Nanobody design against a RelE family toxin

The target is a bacterial toxin of the RelE family: MRIKWLRQALLDLDEVESYIARDNPVAAIGVVTKIVKMVSVLEKQPGLGRPGRVPGSKELVIPDTPFIVPYRVKDGLVQVLRVYHTSRRWPDNI

The starting binder is a 120-residue nanobody (VHH): QVQLQESGGGLVQAGGSLRLSCAASGSTSNIKIMGWYRQAPGKQRELLASIYGTVVLYYADSVKDRFTISRDNAKNTVYLQINSLKPEDTAVYYCNSIRRLSPDAFTEYWGQGTQVTVSS

Predicted complex (target, then binder):
């Protein structure tokens, strides 16, 4: 099952990189790479995430980071909805 | 301001290959997200591939295993290697980039496109 990063998820990923890069540019690219690699596993294992806060969604927990990746299966695609820091309030609209 | 210029299109026989290039110029320091789209006559624009820095984010099913996106950050240039071309790959190919202006604002840039024509 193919993975589609929705526009907001791409912008979230860029924000994660930029925030970390203020203090540690090498770590910023490392975290982004880890997020992208973990998300790519959903191509073969779309059920890997835990049930999400929004009905019909799942959440992929990124190991050793404070980030989670909400996603859904729709139109034959794994749609990546957001990249979210675990200490932030999840918005009601996706 | 960012300007995107595609190159490398042309006429090619089925089974052939092309390498498309997209050079970014202007205020390019914050450009991390770049991608390739195509649009055939009478069809909607289709996202083919996208890249964040040098990390590939996406390939469309229609082109997976035949197309490869890559990026030279030193030259602000993204490439699309398009192999095993088929007549249905005939389209105008567009480069796209997204630049974040602030936490809540972004700007999207498009090139003018390069024509790829695949003869049978």
């Amino acid at each position: 099952m193919r993975i589609k990063w929705l526009r907001q998820a791409l912008l979230d990923l860029d924000e994660v990189e930029s925030y970390i890069a203020r203090d540690n540019p090498v770590a910023a690219i490392g975290v982004v790479t880890k997020i992208v690699k973990m998300v790519s596993v959903l191509e073969k294992q779309p059920g890997l995430g835990r049930p999400g806060r929004v009905p019909g969604s799942k959440e992929l927990v990124i190991p050793d980071t404070p980030f989670i990746v909400p996603y859904r299966v729709k139109d034959g695609l794994v749609q990546v909805l957001r990249v979210y820091h675990t200490s932030r309030r999840w918005p009601d609209n996706i | 301001q960012v300007q995107l210029q595609e190159s490398g299109g042309g006429l090619v026989q089925a089974g052939g290959s092309l390498r498309l290039s997209c050079a970014a110029s202007g205020s390019t320091s914050n450009i991390k997200i770049m991608g390739w789209y195509r649009q055939a006559p009478g069809k909607q624009r289709e996202l083919l591939a996208s890249i964040y820095g040098t990390v590939v984010l996406y390939y469309a099913d229609s082109v997976k295993d035949r197309f490869t996106i890559s990026r030279d950050n030193a030259k602000n240039t993204v490439y699309l290697q398009i192999n095993s071309l088929k007549p249905e790959d005939t389209a105008v190919y567009y480069c796209n980039s997204i630049r974040r202006l602030s936490p809540d604002a972004f700007t999207e840039y498009w090139g003018q496109g390069t024509q790829v024509t695949v003869s049978s």

The site takes in the target's R2, the strand from I3 to W5, helical residues from R7 to S18 and from I29 to V36, and E43. Numbering runs sequentially along each chain and follows no antibody scheme. All structures and binding effects here are computed, not measured, and may be mistaken. Each round is compared with the parent sequence, the best design up to that point.

Round 1 makes the binder swaps K32H/I33L in CDR1 and Y58D in CDR2. The starting binder has no reliable placement, so the old residues have no assignable contacts. Introducing these swaps greatly increases predicted affinity, and the variant becomes the parent sequence. H32 hydrogen-bonds to the target's E17 and lies against I29, L33 rests on L10, and D58 meets W5 and hydrogen-bonds to its backbone. This mix of polar and nonpolar contacts plausibly anchors the binder, though no single swap can be credited.

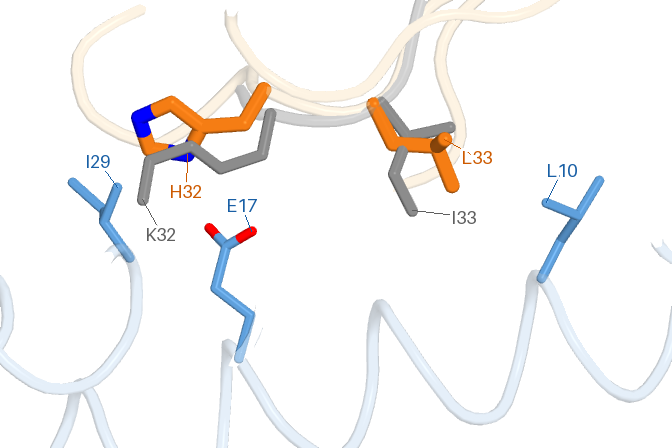
K32H/I33L near target L10, E17 and I29, with the old binder overlaid on the new pose, old side chains gray, new ones orange and target residues blue. Only one of the repeated predictions is pictured each time, with dashes for its possible hydrogen bonds; a bond that most other predictions lack is treated as absent in the text.

Round 2 tries I98A/R100G in CDR3. I98 sits against target L11, while R100 hydrogen-bonds to the L11 backbone, bonds through its own backbone to D14 and touches E15. The variant is predicted to bind far less tightly than the parent sequence. It has no dependable pose, perhaps because both swaps strip side chains from the helix contact.

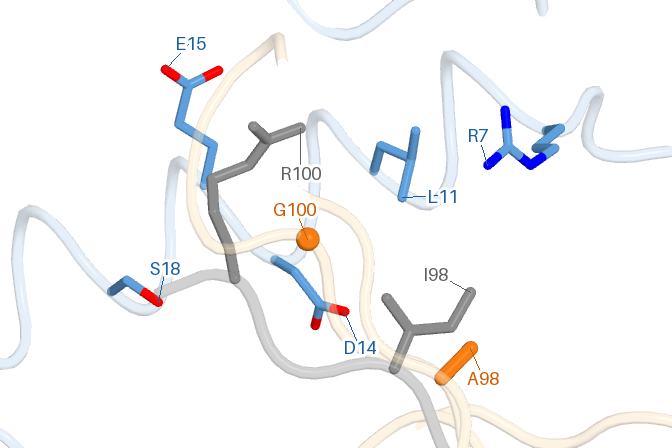
I98A/R100G near target R7, L11, D14, E15 and S18.

Round 3 applies R100G alone, replacing the arginine that meets target L11, D14 and E15. The variant's affinity is estimated to be far lower than the parent's. Again no clear pose emerges, so this swap is enough to unsettle the model. Glycine probably both removes useful contacts and loosens the loop.

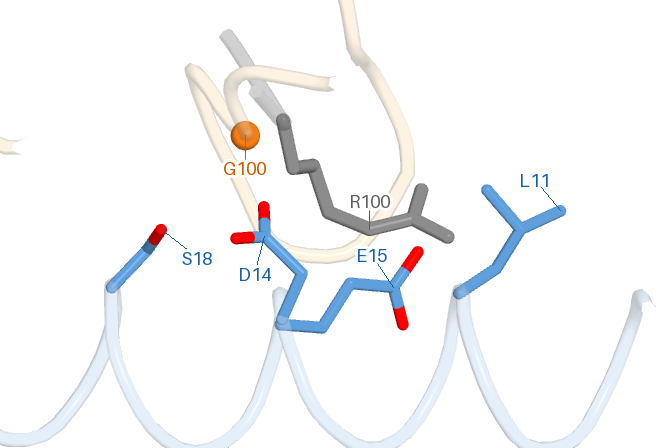
R100G near target L11, D14, E15 and S18.

Round 4 combines Y52R/D58F/F106Y. The binder's Y52 hydrogen-bonds to target E17 and covers V32, T33 and V36, D58 holds the W5 backbone, and F106 leans on L11. The swaps render the binder much less potent in the prediction. It cannot be placed with confidence. Arginine may suit the largely nonpolar patch poorly, and phenylalanine cannot make aspartate's hydrogen bond, but the effects are not separable.

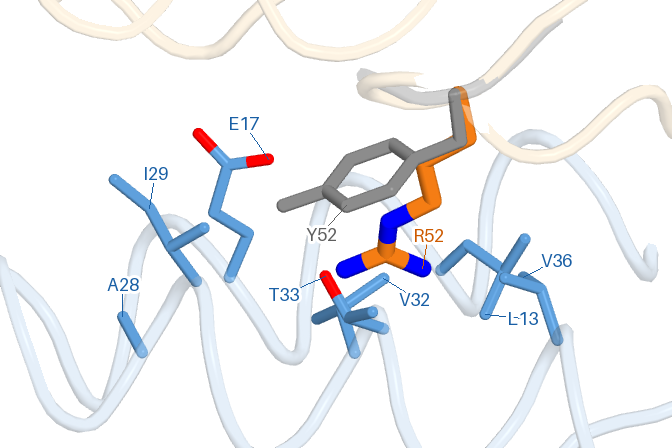
Y52R near target L13, E17, I29, V32, T33 and V36, with the variant overlaid on the earlier design's pose.

Round 5 tests Y52W/R99T. Y52 spans target E17 and the V32 to V36 patch, and R99 only grazes D14. Introducing the pair decreases predicted affinity. W52 lies against L13, E17, I29 and V32 without the hydrogen bond to E17, and T99 makes no lasting contact. Binder V55 trades K37 for T33, H32 leaves I29, and R100 loses its bond to D14. The larger ring may be displacing its neighbors.

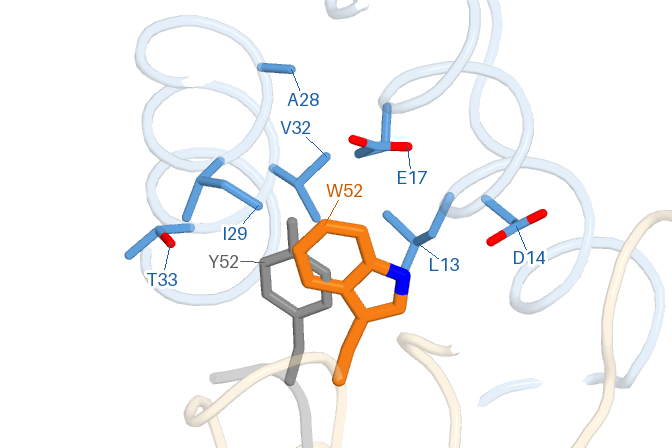
Y52W near target L13, D14, E17, I29, V32 and T33.

Round 6 brings in D58V/Y59D/R99T. D58 bonds to the target's W5 backbone, while Y59 and R99 merely brush R2 and D14, respectively. The complex is expected to be much weaker than the parent's. No reliable pose remains. Losing the aspartate's hydrogen bond is a plausible cause, though the other swaps may contribute.

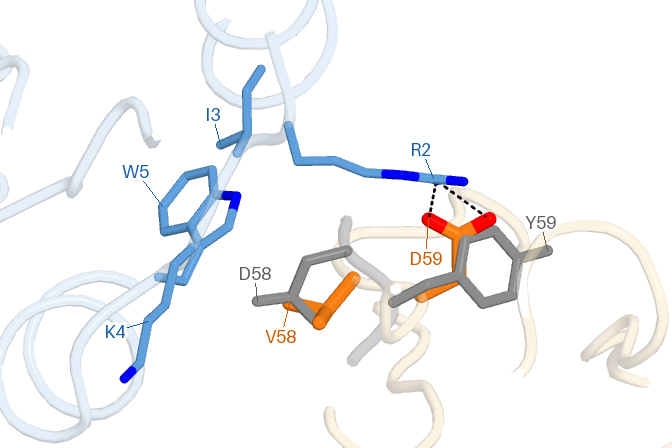
D58V/Y59D near target R2, I3, K4 and W5.

Round 7 pairs R99T/F106Y. R99 is at the edge of target D14, and F106 rests on L11. The variant's affinity is estimated to be higher than the parent's, and both swaps carry forward. T99 stays clear of the target, while Y106 keeps L11 and adds a hydrogen bond to D14. Binder Y52 moves its hydrogen bond from E17 to D14, and H32 loses its hold on E17 and I29. Two tyrosine hydroxyls now share one carboxylate, which may explain the gain, although F106Y is not isolated.

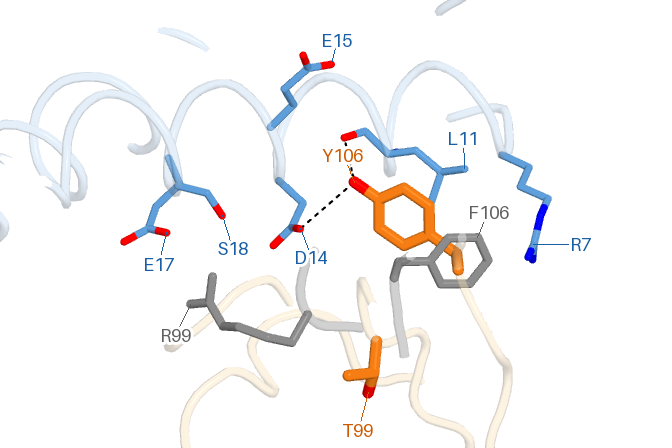
R99T/F106Y near target R7, L11, D14, E15, E17 and S18.

Round 8 makes H32R/V56F. H32 now only skims target D14 and E17, and V56 scarcely reaches V36. The pair renders the binder far less potent in the model. The variant has no trustworthy pose. Added bulk could be responsible, but the slight original contacts do not explain the result.

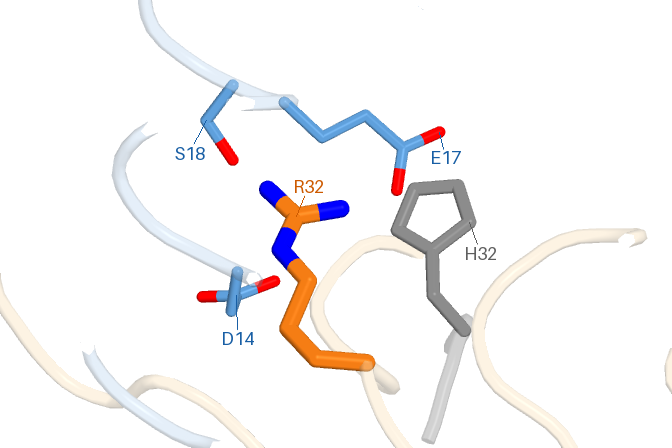
H32R near target D14, E17 and S18.

Round 9 tries V55I in CDR2, where valine sits against target T33 and V36. Introducing V55I increases predicted affinity, and this becomes the parent sequence. I55 keeps both contacts and also reaches V32. The extra carbon probably fills more of this nonpolar patch while preserving valine's branched shape.

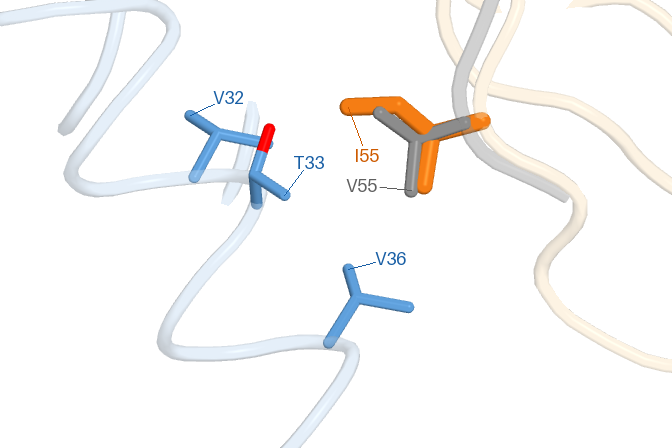
V55I near target V32, T33 and V36.

Round 10 tests H32K/E108D. H32 is only loosely in touch with target D14 and E17, and E108 forms a salt bridge with R7. The variant is predicted to bind more tightly than the parent, and both swaps are kept. K32, the starting residue restored, forms a salt bridge with E17, while D108 preserves the one with R7. The new charge pair is a likely contributor, but the shorter acid may help too.

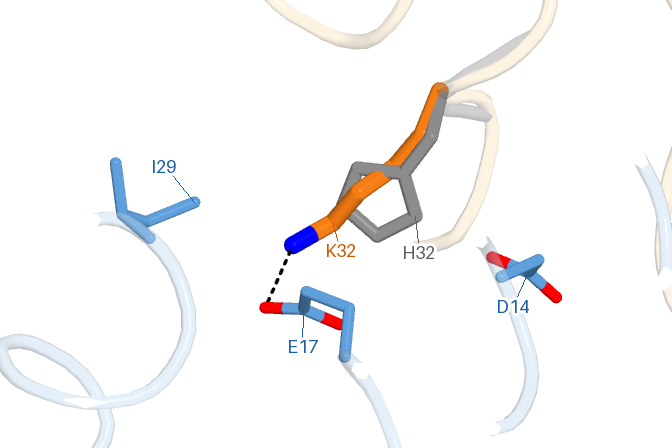
H32K near target D14, E17 and I29.

Round 11 combines Y52I/Y106F. Both tyrosines hydrogen-bond to target D14, with Y52 also against E17 and V32, and Y106 against L11. Affinity is estimated to be far below the parent's. I52 touches L13 and D14, F106 retains only L11, and binder K32 settles against D14. Elsewhere, L57 and D58 lose their W5 contact and backbone bond, respectively, and R100 loses a hydrogen bond it has by now formed with S18. Removing both hydroxyls from D14 seems to loosen the wider interface.

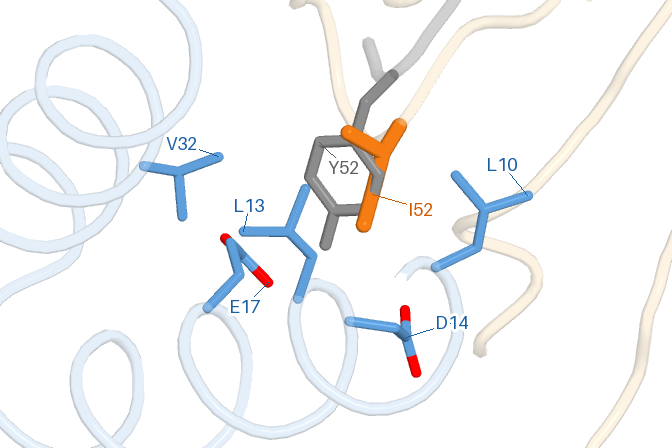
Y52I near target L10, L13, D14, E17 and V32.

Round 12 applies K32Q/D58L. K32 pairs with target E17, and D58 bonds to the W5 backbone. The swaps render the binder much less potent, according to the prediction. Q32 hardly meets D14 and E17, L58 hardly meets I3 and W5, and binder L57 slips off W5. Glutamine lacks the charge and leucine the hydrogen-bond acceptor, and either loss could matter.

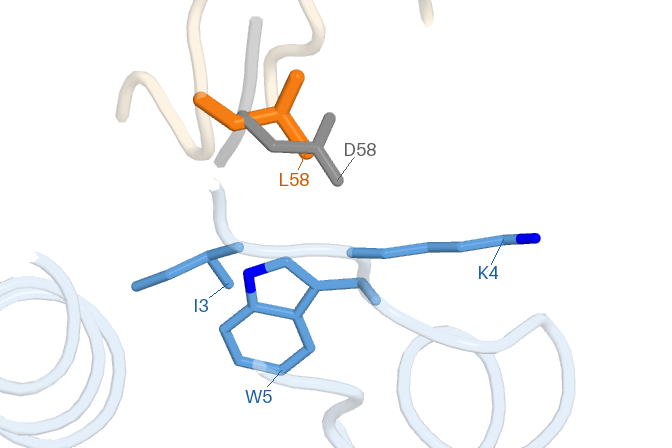
D58L near target I3, K4 and W5.

Round 13 makes I98A alone. In the current parent, I98 lies against target R7. Introducing I98A sharply decreases predicted affinity. A98 is almost out of reach of R7. Isoleucine likely supports the arginine's aliphatic stem, and may also help shape CDR3.

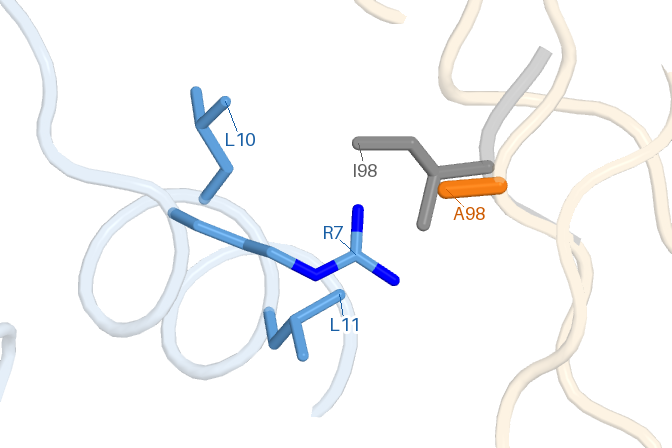
I98A near target R7, L10 and L11.

Round 14 tries Y59D/Y106K. Y59 lightly touches target R2 and I3, while Y106 covers L11 and hydrogen-bonds to D14. The complex is predicted to be far weaker than the parent's. D59 forms a salt bridge with R2, and K106 forms one with D14 while still touching L11, but binder L57 loses W5 and I98 loses R7. Exposed charge pairs, which compete with water, apparently fail to repay the lost aromatic rings and packing.

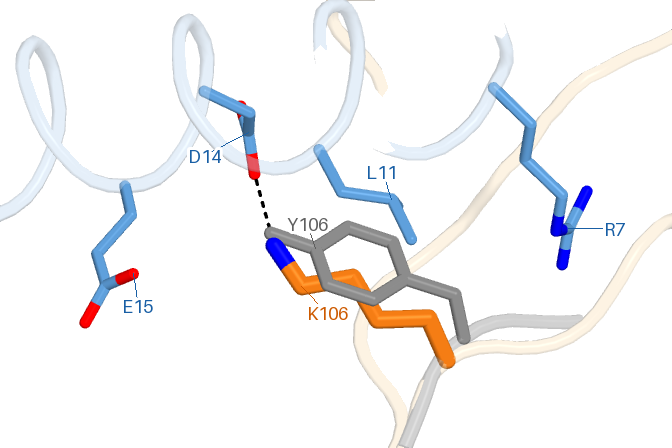
Y106K near target R7, L11, D14 and E15.

Round 15 tests I55A, where isoleucine covers target V32, T33 and V36. The variant's affinity is estimated to be lower than the parent's. A55 keeps only a faint contact with V36. Isoleucine outperforms both valine and alanine here, suggesting that the patch rewards nonpolar volume over this range.

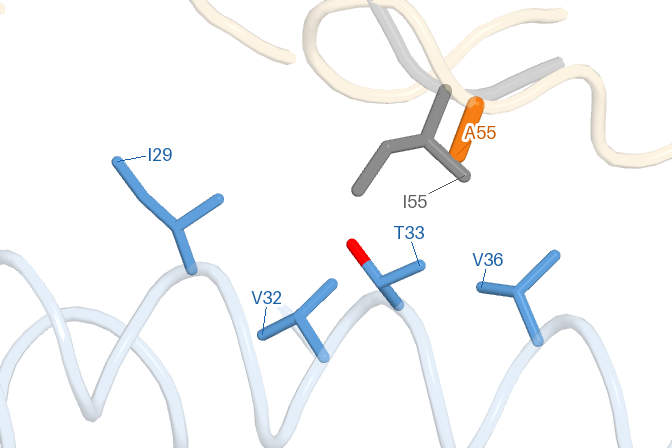
I55A near target I29, V32, T33 and V36.

Round 16 combines Y52W/Y59V/I98S. Y52 bonds to target D14 and meets E17 and V32, Y59 grazes R2 and I3, and I98 supports R7. The swaps render the binder far less potent in the model. W52 still bonds to D14 and lies against L13, E17, I29 and V32, V59 brushes R2, and S98 meets L11 instead of R7. Binder D58 and R100 lose their hydrogen bonds, and Y106 its packing against D14. Shrinking position 98 could account for much of this, as with I98A, and the tryptophan may also shift the fit.

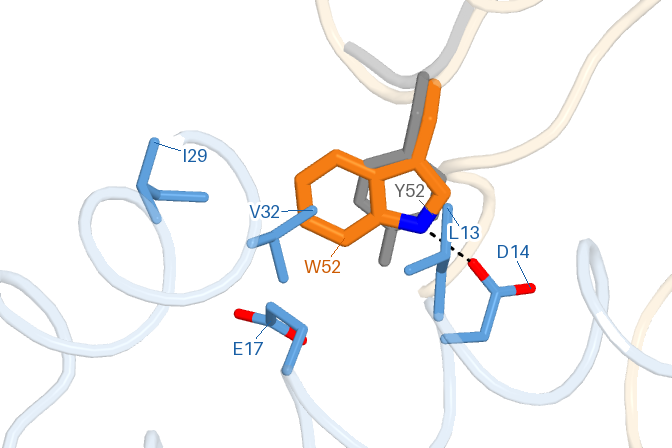
Y52W near target L13, D14, E17, I29 and V32.

The best design comes from round 10 and carries I33L/V55I/Y58D/R99T/F106Y/E108D. It has a confidently modelled interface and is predicted to bind far better than the start: QVQLQESGGGLVQAGGSLRLSCAASGSTSNIKLMGWYRQAPGKQRELLASIYGTIVLDYADSVKDRFTISRDNAKNTVYLQINSLKPEDTAVYYCNSITRLSPDAYTDYWGQGTQVTVSS

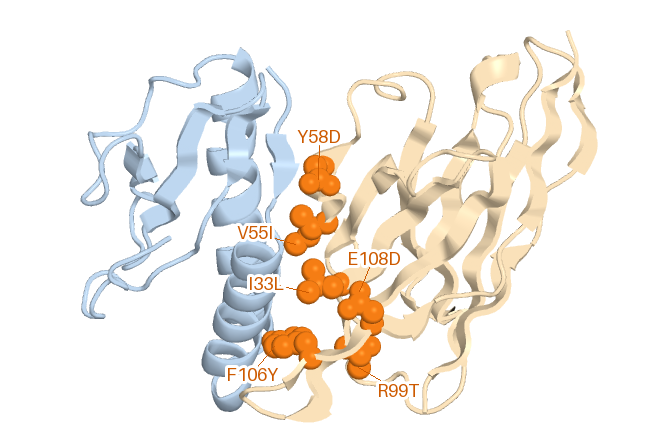
The whole final complex, with the target pale blue, the binder pale orange and side chains that differ from the start as orange spheres.

The predictions favor a binder that combines nonpolar packing with well-placed polar groups. Single swaps give the firmest evidence: isoleucine at 55 for the target's V32, T33 and V36, isoleucine at 98 beside R7, and arginine rather than glycine at 100, where it finally bonds to S18. Combined swaps suggest tyrosines at 52 and 106 around D14, lysine at 32 facing E17, and aspartate at 58 for the W5 backbone. Binder L33 on L10, L57 on W5 and V36, and D108 paired with R7 extend the interface. Framework D61 and K64 lie against R2, with K64 pairing with E43 despite the nearby like charge, but neither is varied.

The predictions argue against shrinking positions 55, 98 or 100. Less directly, they disfavor nonpolar residues at 58, replacing Y52 even with a larger ring, and trading aromatic side chains for salt bridges at 59 and 106.